# Nanobody mutations against a Herbaspirillum helix-hairpin-helix protein

The target is a helix-hairpin-helix domain-containing protein from Herbaspirillum, possibly just one domain of it.

Target sequence: MQTTRFSPAEHAQLRMLPGVGEGLVRRLERCGIASLAELARLDTVALTARLALANCSHCWETSPKARRLAEAVIGLAQRHAAAI

Starting nanobody (both chains numbered sequentially): EVQLVESGGGLVQPGGSLRLSCAASGVTFPIELMGWFRQAPGKGREFVATHINRGGIRRTNYADSVKGRFTISRDNAGNSVYLQMNSLRAEDTAVYYCLFIIQASRYTLRLDDYWGQGTQVTVSS

Structure prediction before any mutation:
Amino acid sequence: MQTTRFSPAEHAQLRMLPGVGEGLVRRLERCGIASLAELARLDTVALTARLALANCSHCWETSPKARRLAEAVIGLAQRHAAAI
Amino acid sequence: EVQLVESGGGLVQPGGSLRLSCAASGVTFPIELMGWFRQAPGKGREFVATHINRGGIRRTNYADSVKGRFTISRDNAGNSVYLQMNSLRAEDTAVYYCLFIIQASRYTLRLDDYWGQGTQVTVSS
């Protein structure tokens, strides 16, 4: 069960990225990722595998688009951590 | 602490077979994903196969390039995953890495990712 969420500010930052909708943000939460700090520490390839855990109807492991989205959200999180 | 040990790599001729193993130690919480990824020289790490076991749902998936030739399987008792690789081709040459995604605690949806150190597979005449 989902027990944590991104803060409204973090959610808004993620949503500004092209291709990142509310559905992807909820999928991250279902994969146990609920802060930019957590996201910043993740390996991009492992994140694509994690996203497959949240959606059984589509295989994200093989998607180049999923890889680019994973790179984008991790990059945002890392830039956010550096701007503190 | 969780540690992964990969084995089974080596040199093999085209058309040959290899079986990779990855054993996890120190696992105390459920493993939700076991998978194999590979990295060829000059390329990024790419998906090969996954076995997912989450919430009673079991699913396997394969990269298109390996379907019908590779089979992922797991030990019933435990914390080992295998990759049977048949009909090997030169383009299968890579370092193969296992990935386990494991619950971080008993009652959370938080997960931790663990990679093995890699095992070399070389397919050459």

All structures and binding effects here are computed predictions, and none has been measured.

## R54D and L111E

The binder's Arg54, in CDR2, hydrogen-bonds to the backbone of target Arg30 and Leu53 and packs against Leu53. Its Leu111, in CDR3, rests on target Cys31 and makes a backbone hydrogen bond to Arg50. Making both acidic gives a large predicted loss, so the starting design remains the parent. The model finds no reliable pose, but plausibly Asp cannot donate arginine's hydrogen bonds and Glu suits a nonpolar contact poorly.

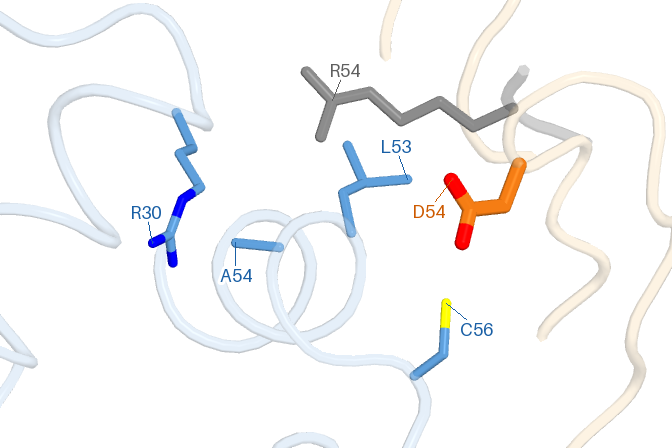
R54D overlaid on the parent's pose near target Arg30 and Leu53, with the old side chain gray, the new one orange and target residues blue. These views use one predicted model apiece and draw its polar contacts as dashes; a bond that most other predictions lack is treated as absent in the text.

## R54F and L111F

The same two binder residues, which both touch the target's helices, become phenylalanine. This mutant comes out far behind in the prediction, with no dependable placement. Nonpolar bulk apparently cannot stand in for the original pair.

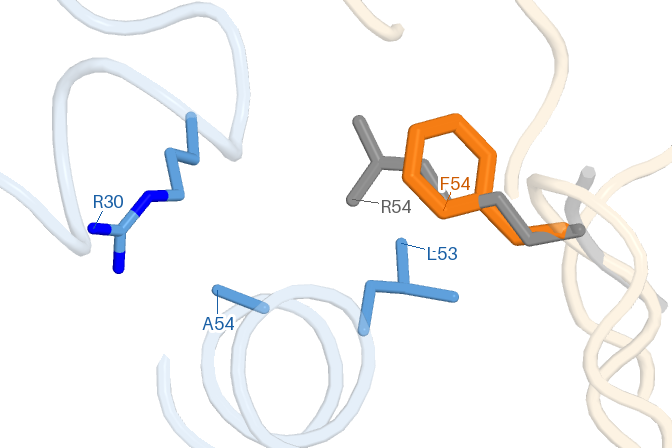
R54F overlaid on the parent's pose beside target Arg30, Leu53 and Ala54.

## R54L and L111W

Leucine replaces the hydrogen-bonding Arg54, and tryptophan replaces Leu111 against target Cys31. By the model, binding is much less likely, and the pose is unresolved. Missing donors, an oversized ring or both could be responsible.

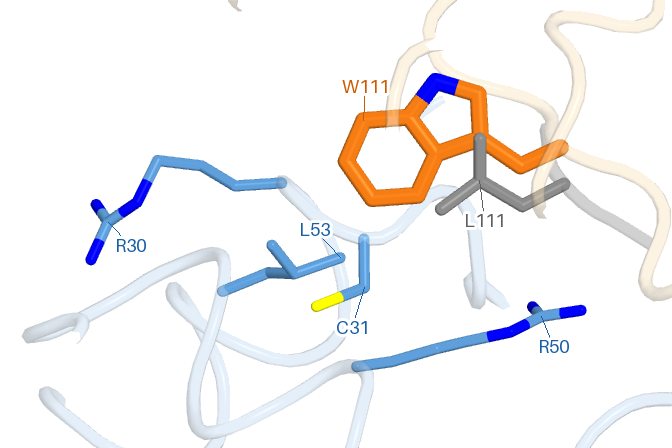
L111W among target Arg30, Cys31, Arg50 and Leu53.

## L33V and L111S

The binder's Leu33, in CDR1, lies against target Ala49 and Leu53. Shrinking it along with Leu111, the partner of target Cys31, brings a large predicted loss. No trustworthy complex emerges, perhaps because the shorter side chains leave gaps.

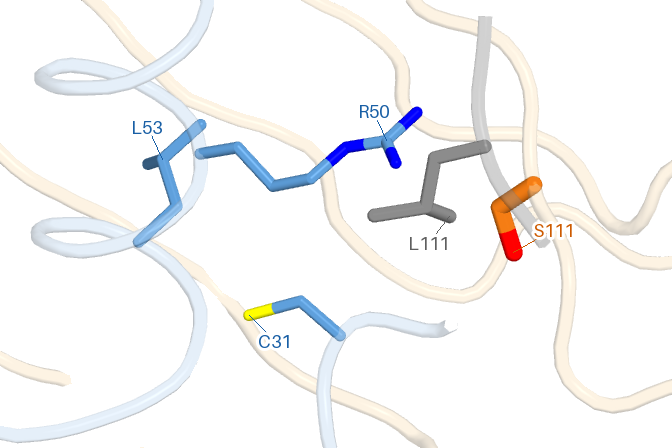
L111S near target Cys31, Arg50 and Leu53.

## R54F and I57R

This mutant changes Arg54, with its bonds to the target backbone, and Ile57, a CDR2 residue touching target Cys56. It falls far behind the parent in the prediction. With the docking uncertain and two mutations present, this comparison cannot assign blame.

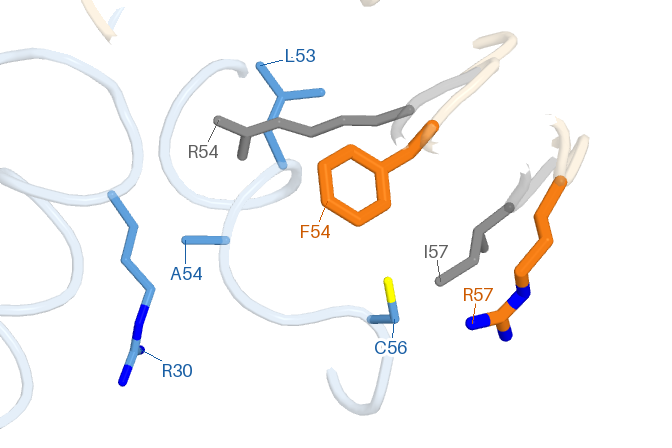
R54F and I57R overlaid on the parent's pose near target Arg30, Leu53 and Cys56.

## R110N and D113E

Two CDR3 salt bridges are involved here: binder Arg110 to target Glu38, and binder Asp113 to target Arg50. Asp113 also touches target Ala46. The predicted loss is large, and the model cannot settle on a pose. Asn removes a charge and Glu repositions one, so either could disturb the pairing.

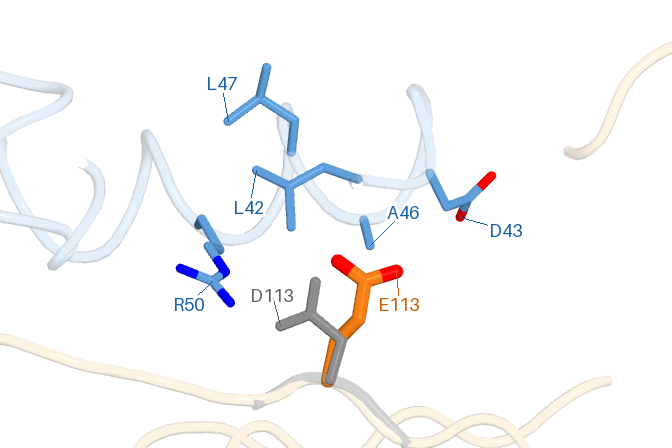
D113E overlaid on the parent's pose near target Asp43, Ala46 and Arg50.

## R54F

Now only Arg54 changes, at its site against target Arg30 and Leu53. The mutant is much less likely to bind, by the model, and lacks a convincing pose. This mutation is therefore enough to account for both earlier losses that include it. Phenylalanine can pack but cannot donate hydrogen bonds to backbone carbonyls, which is probably what this position needs.

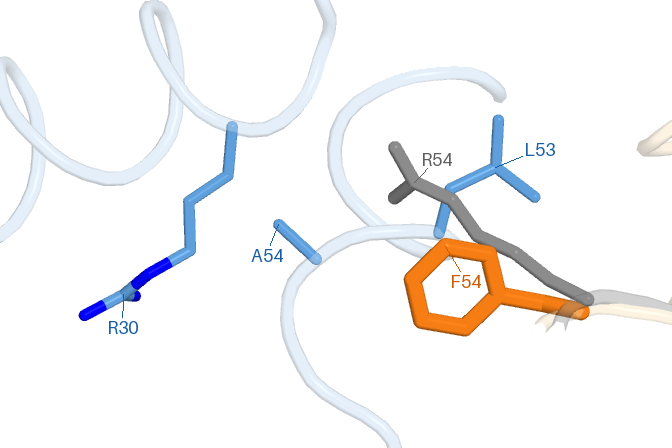
R54F alone, overlaid on the parent's pose by target Arg30, Leu53 and Ala54.

## I57R

The binder's Ile57, which leans on target Cys56, becomes arginine on its own. It comes out ahead in the prediction and becomes the parent. Arg57 makes no persistent target contact, and binder Arg59 loses its salt bridge to target Glu61, so the contacts do not explain the gain.

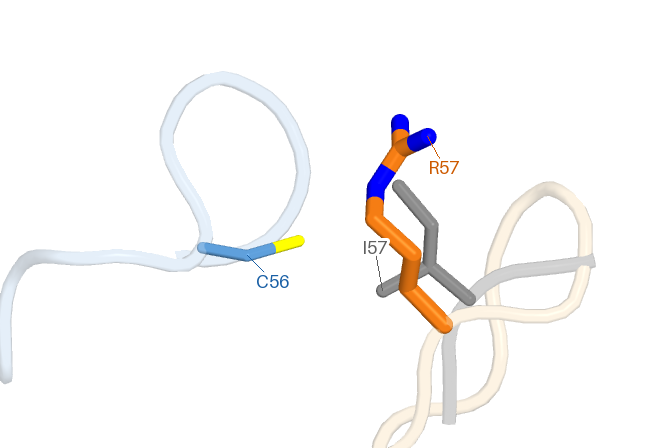
I57R beside target Cys56.

## Y107K

The binder's Tyr107, in CDR3, has no consistent contact with the target. With lysine there, the prediction is essentially unchanged, and the parent stays. Lys107 just brushes target Gln2, while binder Arg59 drops a hydrogen bond to the backbone of target Cys56. This side chain seems to matter little here.

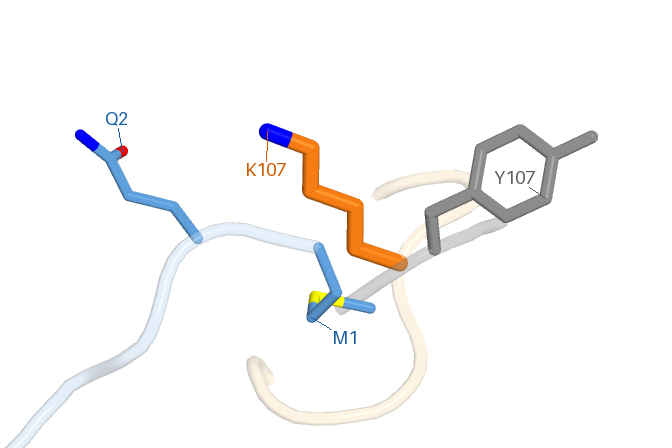
Y107K near target Met1 and Gln2.

## E32S and L33I

In the parent, CDR1 residues Glu32 and Leu33 both touch target Leu53, and Leu33 also meets Ala49. Changing them gives a large predicted loss and no credible pose. Ile, like Val earlier, branches close to the backbone and may fit poorly, though neither is tested alone.

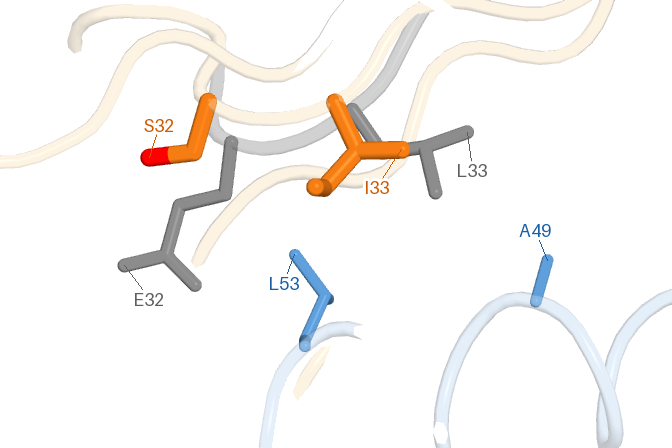
L33I and E32S overlaid on the parent's pose near target Ala49 and Leu53.

## E32L and R59V

Binder Glu32 sits against target Leu53, while Arg59, in CDR2, packs on target Cys56 and hydrogen-bonds to its backbone. The mutant comes out behind in the prediction. Leu32 keeps the Leu53 contact, but Val59 hardly reaches Cys56. Binder Arg54 also loses its bond to target Arg30, and Leu33 its hold on Leu53. New contacts with target His58 and Gln2 apparently do not compensate, and either mutation may contribute.

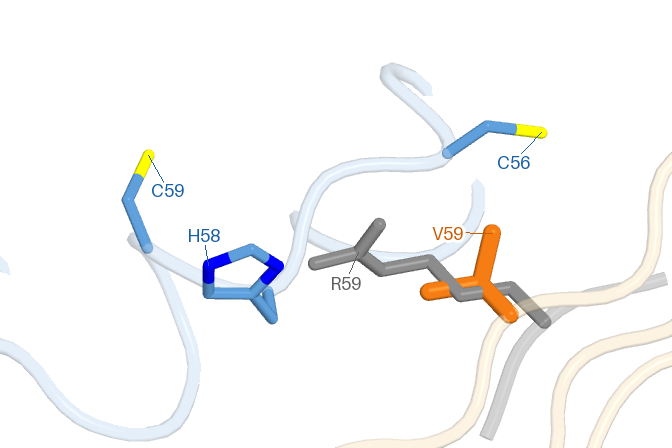
R59V near target Cys56, His58 and Cys59.

## L109G and D112S

In CDR3, Leu109 only grazes the target's N-terminus and the stretch from Arg30 to Gly32, and Asp112 only grazes target Arg50. Trimming both leaves the prediction about level, and neither is kept. The new residues also make only faint contact. Binder Arg110 gains a hydrogen bond to the backbone of target Thr3, while packing on target Glu61 and Cys59 is lost, so the changes may cancel.

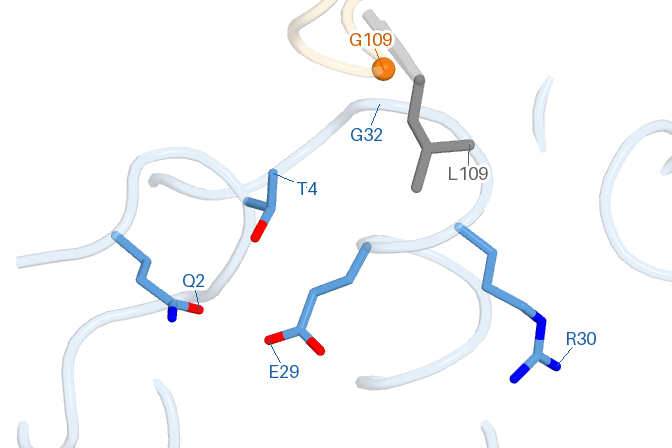
L109G near target Gln2, Arg30 and Gly32.

## T108V and R110K

Binder Thr108 hydrogen-bonds to target Gln2, and in this parent Arg110 merely skims target Gln2 and Gly32. The pair of mutations yields a predicted gain and is carried forward. Lys110 forms a salt bridge with target Glu38, Val108 lightly touches the target's N-terminus, and binder Leu109 settles onto target Gly32. The recovered charge pair is a plausible cause, but neither mutation is isolated.

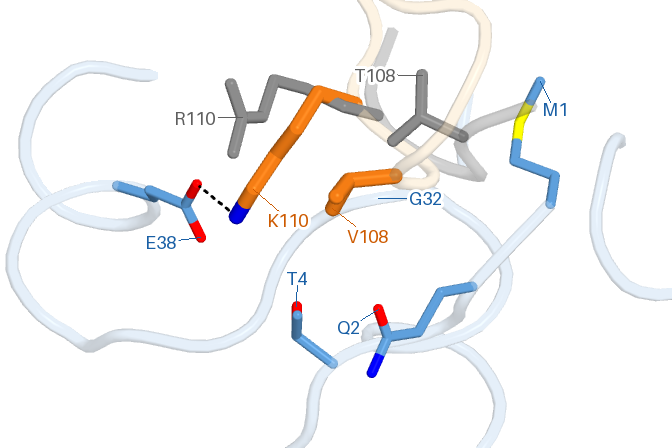
R110K and T108V near target Gln2, Gly32 and Glu38.

## R54S and V108K

Binder Arg54 still bonds to the backbone of target Arg30 and Leu53, whereas Val108 has only glancing contacts with target Met1, Gln2 and Thr4. By the model, this mutant is far less likely to bind. Ser54 scarcely reaches Leu53, Lys108 has no stable partner, and CDR3 loses packing along target Arg30 to Gly32 despite some new contacts. Serine can donate a hydrogen bond, so arginine's length probably matters too, although V108K may share the blame.

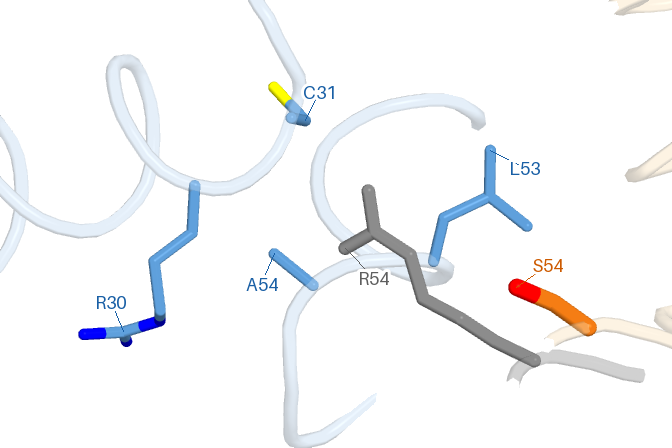
R54S near target Arg30, Cys31 and Leu53.

## T50S and L111Y

The binder's Thr50, in CDR2, packs against and hydrogen-bonds to target Glu61, and Leu111 still sits on target Cys31. The result is a large predicted loss with no well-defined pose. Every Leu111 replacement so far accompanies such a loss, suggesting a snug fit, though always alongside another mutation.

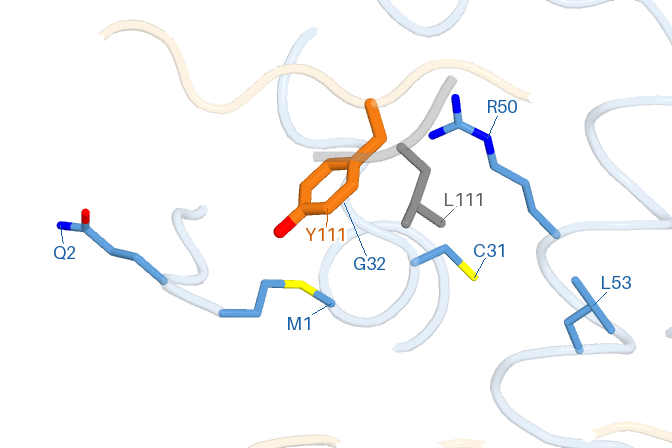
L111Y near target Cys31, Arg50 and Leu53.

## Q103E

Gln103, in the binder's CDR3, packs against target Met1. Its acidic counterpart lands far behind in the prediction, and the model cannot place it with confidence. The shape barely changes, so the new charge or the lost amide donor is the likely cause, but that contact says little about why the effect is so large.

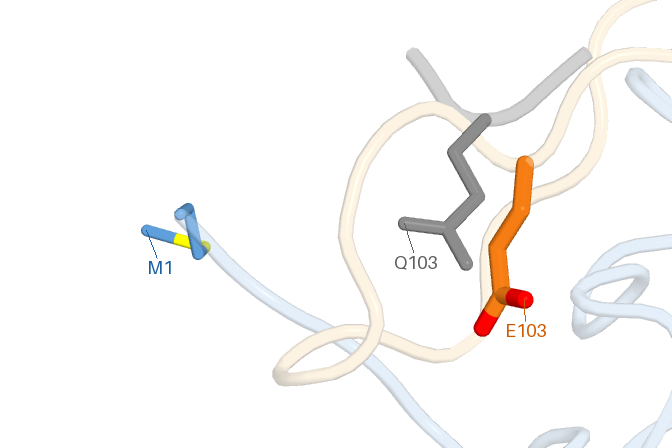
Q103E beside target Met1.

## L33Y and Y107K

Binder Leu33 touches target Ala49 and Leu53, and Tyr107 now makes a backbone-to-backbone hydrogen bond with target Gln2. This mutant is more likely to bind, by the model, and becomes the parent. Lys107 keeps the backbone bond. Tyr33 packs on target Ala49 and Glu61 and hydrogen-bonds to Glu61, which binder Thr50 and Asn61 stop doing. Since Y107K alone was neutral in an earlier parent, the tyrosine's reach and hydroxyl are the likelier source of the gain.

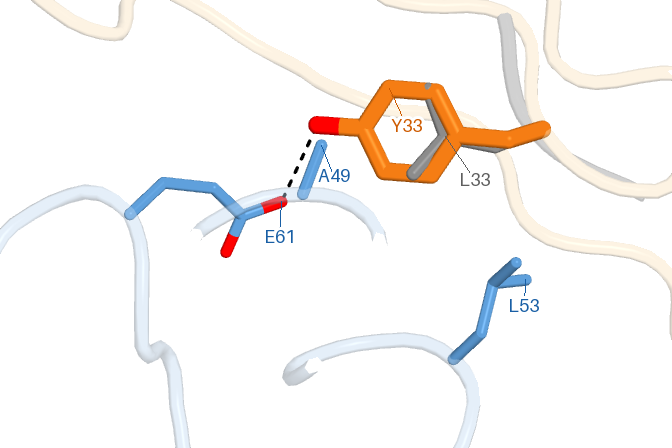
L33Y among target Ala49, Leu53 and Glu61.

## Y33G

Glycine removes the binder side chain that spans target Ala49 and Glu61. The predicted loss is large, and no reliable pose remains. Position 33 seems to need enough reach to meet the target helix, which Leu and Tyr both provide.

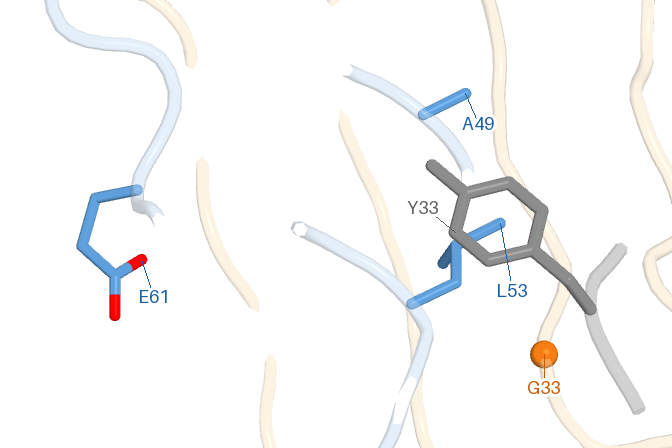
Y33G near target Ala49, Leu53 and Glu61.

## The resulting design and what the target wants

The best design carries L33Y, I57R, Y107K, T108V and R110K. It comes out far ahead of the start in the prediction, with a confidently modelled interface.

Final sequence: EVQLVESGGGLVQPGGSLRLSCAASGVTFPIEYMGWFRQAPGKGREFVATHINRGGRRRTNYADSVKGRFTISRDNAGNSVYLQMNSLRAEDTAVYYCLFIIQASRKVLKLDDYWGQGTQVTVSS

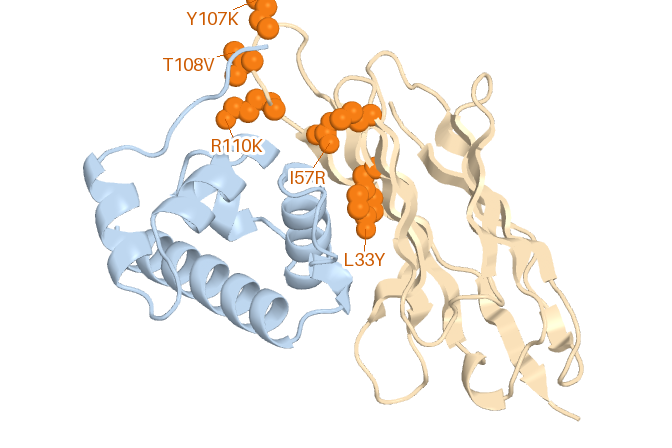
The whole complex, with the target pale blue, the binder pale orange and side chains that differ from the start as orange spheres.

The predictions favor nonpolar packing along the target's helical face from Val45 to Leu53, supplied by binder Phe37, Ile52, Leu99, Ile101 and Trp115, although these positions are not varied. Around that face, they favor a long hydrogen-bond donor, Arg54, at the backbone of target Arg30, and Tyr33 reaching from target Ala49 to Glu61. With less certainty, they favor Leu111 against target Cys31, Arg59 against target Cys56, and two charge pairs: binder Lys110 with target Glu38, and binder Asp113 with target Arg50.

Binder positions 107, 109 and 112 look more tolerant, and Arg is favored over Ile at 57 for no evident contact reason. The clearest things to avoid, by the model, are replacing Arg54, emptying position 33 and putting glutamate at 103. Aromatic or polar replacements for Leu111 and β-branched residues at 33 also look risky, though that evidence comes only from double mutants.